Student: The target is a GIY-YIG nuclease family protein from Bacillota, possibly just one domain of it.

Its sequence is: MEFFYYVYLFRIKATGKVIYVGSTRTVGERINEHRRSMREDDRAQPIHKYLHANHLELIKDVEIDIVDYAKSKQKGLELESYYYHKYEITAINVWDANKRDGNNSPRQRRLVSKDGKDFYNSQRDAAVKLGITRSAVAQMVKRGELIPQLIPDKYQNIETGERFASGYQVQHLYNLDSKTINKLNKNGEIIVNGMTIRKV

The starting minibinder is: MSAEIFARLFKDVRNELKPSAERGEDEQKAAKDLADVIQGYSDDPEEAKQLAAKIIIKLYAEEDEFSDAEKKLLKLFDKNFEKLLQ

Predicted complex (target, then binder):
């Protein structure tokens, strides 16, 4: 049986600012956990404390959007990190996401050096290849000297430079049917509204 | 899907929720009825599952307006919609 991990965002309705990303197999239960955590201090996490401090109520003031999905937990966590970096969510969300799922760890992601020239399959791999401790690698990641590689971009709009990690992003942004996405995957590119979307 | 079409879809699911919950004797059939409404709007299983996830979020936001039977059906649908939308 095929189960999806849905990637969702909290977006402030008044400003459009994305302040949180998460992933879940059980959409309703996860949303109810967030609503309960807004009401109960012993359950509150940084995102809920942030919302309280800013006088924002979940649902009323903050829209919850499903923006992607994955067919495995690992891919769901990778997409979560992709959207986290895309929307430049800094302290609130990644901390919670890394702790909430138990198996989500930056240590398991590929790492890229700041100049883009060096790649490591994990923090452990980086530690071995650099001849330093895993703790030292973690500090390099914290300082931005090694950057966790999200799910690689798969497509790019050549004219705007915008990049996409999944065919569903392209499909929904440009309102395309599945046949057109299949053509993109088969032929390597398509033309949409006079713009070229190409496989990277 | 446009906001207008999604609003129509959500209204259709909302209108099906009460009668499906009140039938009461076959929980899987009731949940399938909700899935069928969504499948009337999309023949792509992956799109239909995403639409269902969005609908579930909106339904939970209105949960205070639902009867116990409706809440029970919503919970069952939330747990099973992926299987039902194959």
């Amino acid at each position: 049986m095929e189960f999806f991990y849905y990637v969702y965002l909290f977006r402030i309705k008044a400003t459009g600012k994305v302040i949180y990303v998460g992933s879940t197999r059980t959409v309703g239960e996860r949303i109810n956990e967030h609503r309960r955590s807004m009401r109960e201090d012993d359950r509150a996490q940084p995102i809920h404390k942030y919302l309280h401090a800013n006088h924002l109520e979940l649902i009323k003031d903050v829209e919850i959007d499903i923006v992607d999905y994955a067919k495995s937990k690992q891919k769901g966590l990778e997409l979560e990190s992709y959207y986290y970096h895309k929307y430049e969510i800094t302290a609130i969300n990644v901390w919670d996401a890394n702790k909430r799922d138990g198996n989500n760890s930056p240590r398991q992601r590929r790492l890229v050096s700041k100049d883009g020239k060096d790649f490591y399959n994990s923090q452990r791999d980086a530690a071995v290849k650099l001849g330093i401790t895993r703790s030292a690698v973690a500090q390099m990641v914290k300082r931005g000297e090694l950057i966790p590689q999200l799910i690689p971009d798969k497509y790019q709009n050549i004219e705007t430079g915008e990049r996409f990690a999944s065919g569903y992003q392209v499909q929904h942004l440009y309102n395309l049917d599945s046949k057109t996405i299949n053509k993109l995957n088969k032929n390597g590119e398509i033309i949409v509204n006079g713009m070229t979307i190409r496989k990277v | 899907m446009s906001a207008e079409i999604f609003a129509r879809l959500f209204k259709d699911v909302r209108n099906e929720l009460k009668p499906s919950a009140e039938r009461g004797e076959d929980e899987q059939k009731a949940a399938k009825d909700l899935a069928d409404v969504i499948q009337g709007y999309s023949d792509d299983p992956e799109e239909a599952k995403q639409l269902a996830a969005k609908i579930i979020i909106k339904l939970y936001a209105e949960e205070d307006e639902f009867s116990d039977a409706e809440k029970k059906l919503l919970k069952l649908f939330d747990k099973n919609f992926e299987k039902l939308l194959q």

Where do they meet?

Tutor: The binder's third and fourth helices cover the target's V27–R35 helix, strand residues Y6, I64, I66 and Y69, and nearby loops. All structures and outcomes here are computed predictions, unverified by measurement.

Student: Binder E46 touches target F4, hydrogen-bonds to Y69 and forms a salt bridge with K71. Binder D78 hydrogen-bonds to the G28 and E29 backbone. Would E46→K + D78→A make the complex more or less stable?

Tutor: Less stable, the model predicts. K46 touches only Y69, and A78 makes no lasting contact. Losing the salt bridge or the backbone bonds could each explain it.

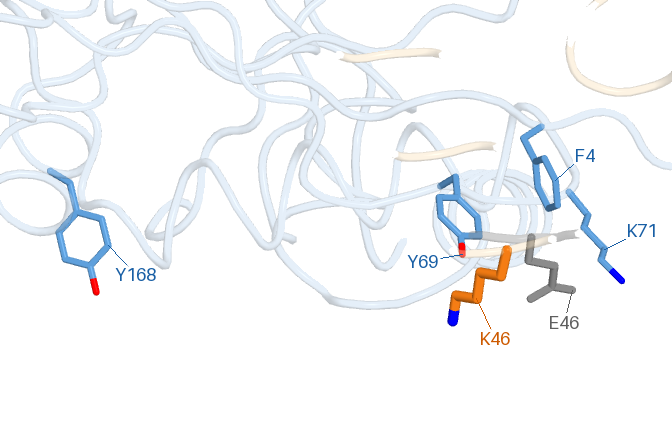
E46→K beside target F4, Y69 and K71, with the old side chain gray, the new one orange and target residues blue. Here and below, any dashes link polar atoms that lie close in one sampled model; the text counts only contacts that most of the models share.

Student: Binder K54 rests against target I66. Could K54→A boost binding?

Tutor: No, predicted binding stays about level. Alanine still reaches I66, so the lysine's charged tip seems dispensable.

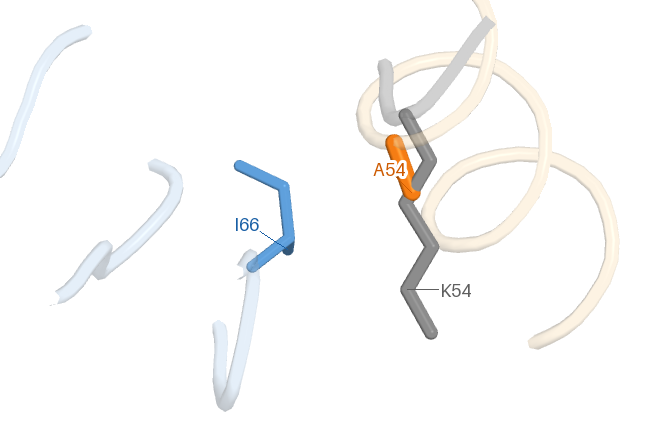
K54→A beside target I66.

Student: Binder Y60 touches target G28 and N32, and its backbone bonds to R35. Would Y60→H loosen the grip?

Tutor: No, the predicted grip is much the same. Histidine loses N32 but keeps G28 and the backbone bond, which may be enough.

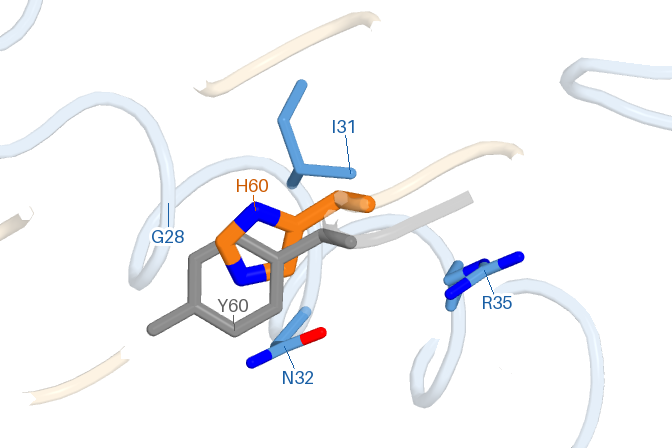
Y60→H near target G28, I31, N32 and R35.

Student: Binder A61 touches target I59, and D78 bonds to the start of the target helix. Does A61→L + D78→R improve binding?

Tutor: No, predicted binding is far worse, and the model cannot place the binder reliably. Leucine may crowd I59, or arginine may suit those backbone amides poorly.

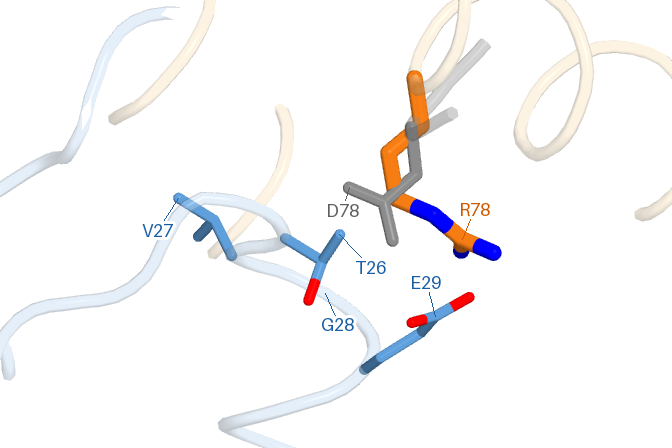
D78→R near target T26, V27, G28 and E29.

Student: Binder D44, in a loop, has no lasting target contact. Can D44→Y out-bind the best design so far?

Tutor: No, it is predicted to fall short, with its placement uncertain. The contacts don't explain why.

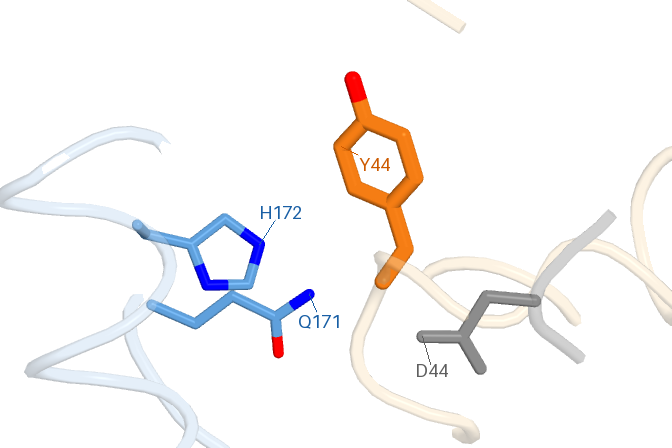
D44→Y, overlaid on the earlier design's pose, near target Q171 and H172.

Student: Binder A53 touches target Y6 and I66. Binder E82 touches F3 and hydrogen-bonds to Y6 and the F4 backbone. What would A53→K + E82→I do to the complex's stability?

Tutor: It is predicted to fall sharply, leaving no dependable pose. Lysine may bury a charge in a tight spot, and isoleucine's side chain cannot hydrogen-bond.

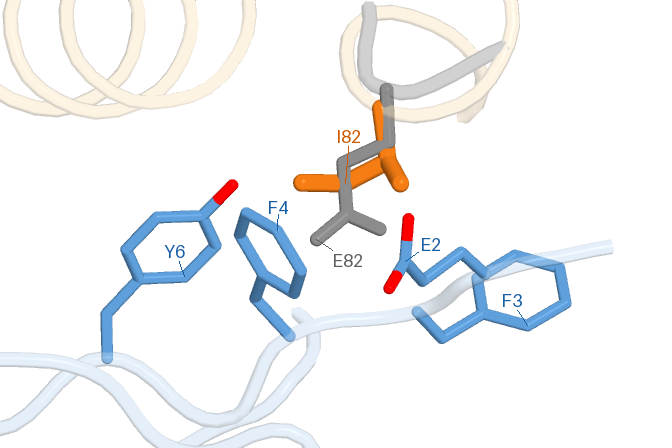
E82→I, overlaid on the earlier design's pose, near target F3, F4 and Y6.

Student: Beside A53, binder I57 nestles against target V27, I64 and I66. Could A53→L + I57→P strengthen binding?

Tutor: No, it likely weakens it greatly, and the binder's position is unresolved. Proline tends to break helices, and leucine may be too large.

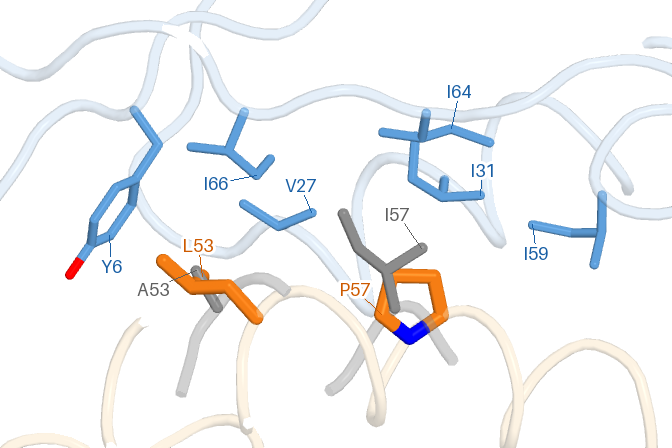
A53→L + I57→P near target Y6, V27, I64 and I66.

Student: Would I57→W + E82→R, changing that hydrophobic contact and the bonds to target F4 and Y6, cost the binder its grip?

Tutor: Yes, the predicted grip loosens greatly, with no trustworthy arrangement. Tryptophan may overfill the patch, or arginine may disrupt the hydrogen bonds.

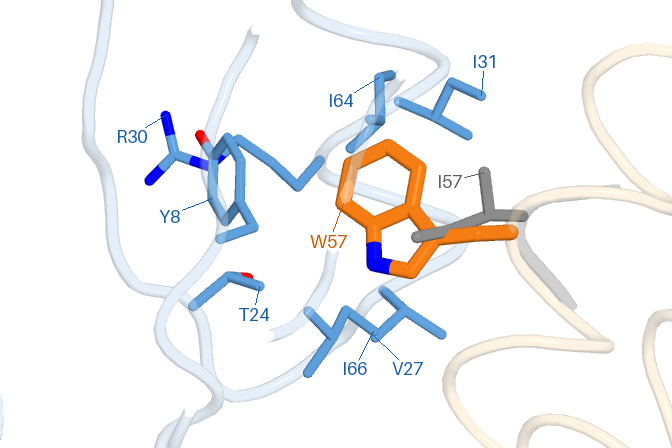
I57→W near target V27, I31, I64 and I66.

Student: Binder D78 and E82 both bond to the target's backbone. Does D78→F + E82→D improve binding?

Tutor: No, predicted binding is much worse and the docking uncertain. Phenylalanine cannot accept aspartate's hydrogen bonds, though the shorter acid at 82 could also contribute.

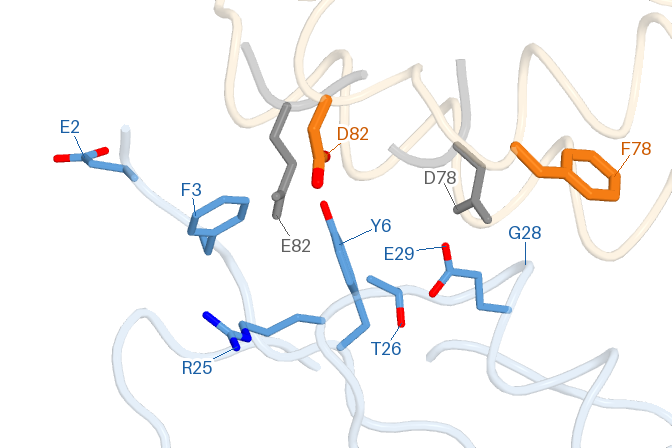
D78→F + E82→D near target F3, Y6, G28 and E29.

Student: Binder Q50 touches target Y69. Can Q50→M out-bind the best design so far?

Tutor: Yes, by a wide predicted margin, so it is carried forward. Methionine touches Y6, I66, D68 and Y69. Its flexible, nonpolar chain probably suits this largely hydrophobic surface better than an amide.

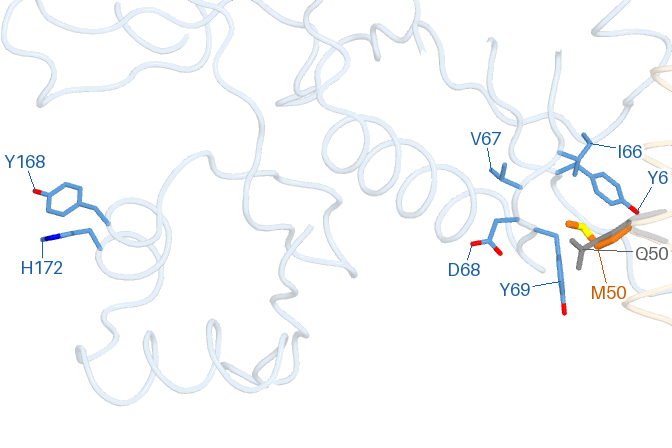
Q50→M near target Y6, I66, D68 and Y69.

Student: Binder E82 bonds to target F4 and Y6, and K83 touches M1. Would E82→D + K83→R make the complex more or less stable?

Tutor: About equally stable in the model, so neither is kept. Both substitutions preserve charge and contacts. That casts suspicion on D78→F in the earlier pair, although the background differs.

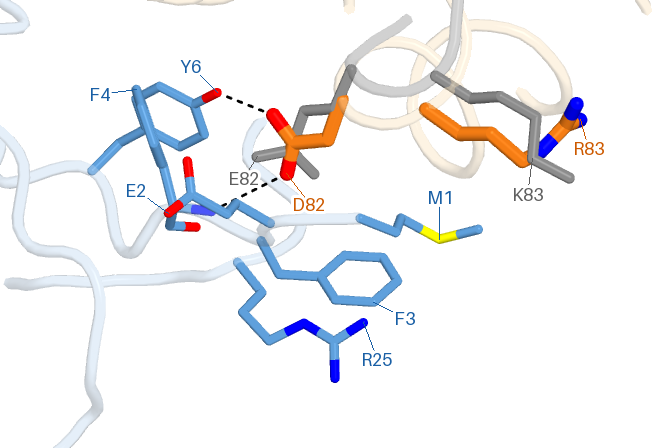
E82→D + K83→R near target M1, F3, F4 and Y6.

Student: Binder E63 only grazes target N32 and R35, while E82 holds F4 and Y6. Could E63→Y + E82→Q boost binding?

Tutor: Yes, it likely does, and both are carried forward. Y63 rests against N32. Q82 gives up Y6 but bonds to the F4 and R25 backbone. The ring's added surface or the amide's ability to donate hydrogen bonds may help, but neither is tried alone.

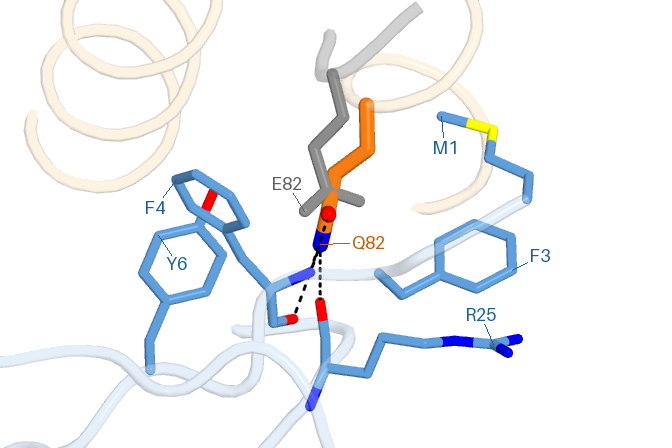
E82→Q near target F3, F4, Y6 and R25.

Student: Binder L76 has no lasting target contact, and K79 just brushes T26. Would L76→F + K79→E loosen the grip?

Tutor: No, it is predicted to tighten, and both are kept. Neither new residue makes much contact, but binder Y60 and K75 now engage target E29. The effect may be indirect, and its source is unclear.

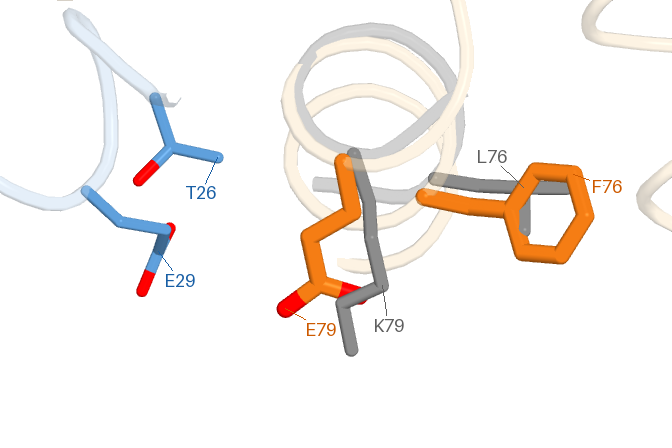
L76→F + K79→E, with target T26 and E29.

Student: Binder A53 touches target Y6. Y60 now lies along G28, E29, I31 and N32, hydrogen-bonding to E29. Does A53→S + Y60→T improve binding?

Tutor: No, predicted binding is worse. Threonine loses E29 and N32, probably for lack of reach, while serine puts a hydroxyl against Y6 and V27. Either could be responsible.

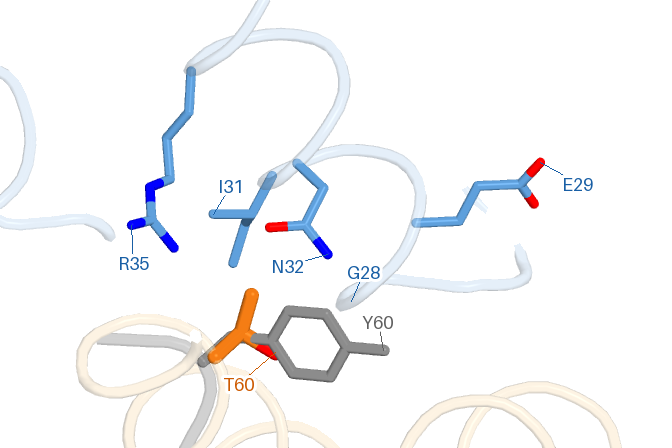
Y60→T near target G28, E29, I31, N32 and R35.

Student: Binder E62 skims target R35, and E79 skims R25, T26 and E29. Can E62→H + E79→L out-bind the best design so far?

Tutor: No, the prediction is roughly a tie, so neither is kept. H62 makes no lasting contact and L79 touches T26. These peripheral positions seem tolerant.

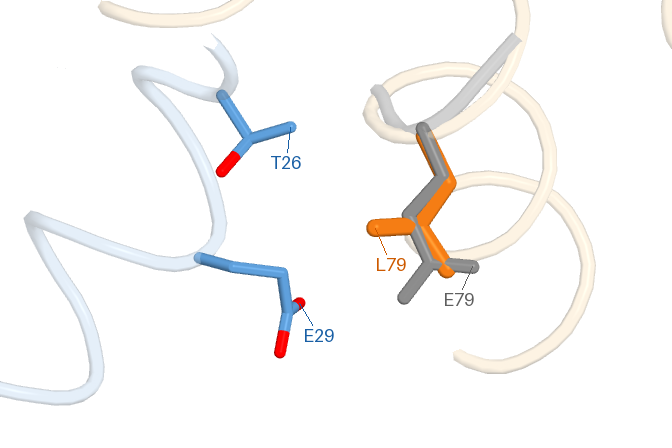
E79→L near target T26 and E29.

Student: Which design is best overall?

Tutor: The one carrying Q50→M + E63→Y + L76→F + K79→E + E82→Q. It is predicted to bind far better than the start, with a confidently modelled interface.

Its sequence is: MSAEIFARLFKDVRNELKPSAERGEDEQKAAKDLADVIQGYSDDPEEAKMLAAKIIIKLYAEYDEFSDAEKKLLKFFDENFQKLLQ

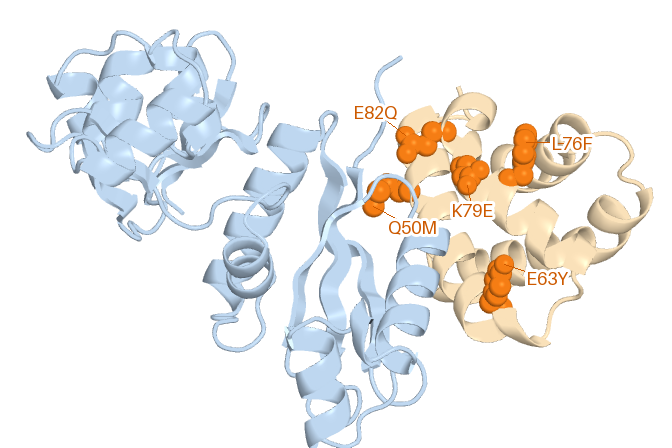
The final complex, with the target pale blue, the binder pale orange and side chains changed from the start as orange spheres.

Student: What does this target want from a binder?

Tutor: The predictions favor hydrophobic cover for the target's strands. Methionine at binder position 50, against target Y6 and Y69, is the only gain traced to a single substitution. Beside it, they favor a small A53 and a branched I57 against target V27, I31, I64 and I66, with an aromatic residue at 60 along the target helix.

Around that core, they favor binder E46 pairing with target K71, D78 bonding to the backbone at the helix's start, and a hydrogen-bonding residue such as glutamine at 82 for the F4 backbone. Binder positions 54, 62 and 79 look more forgiving.

They argue against bulk at 53 or 57, proline within the helix, removing the acids at 46 and 78, and tyrosine at 44. Apart from the last, those warnings rest on paired substitutions, so individual blame remains an inference.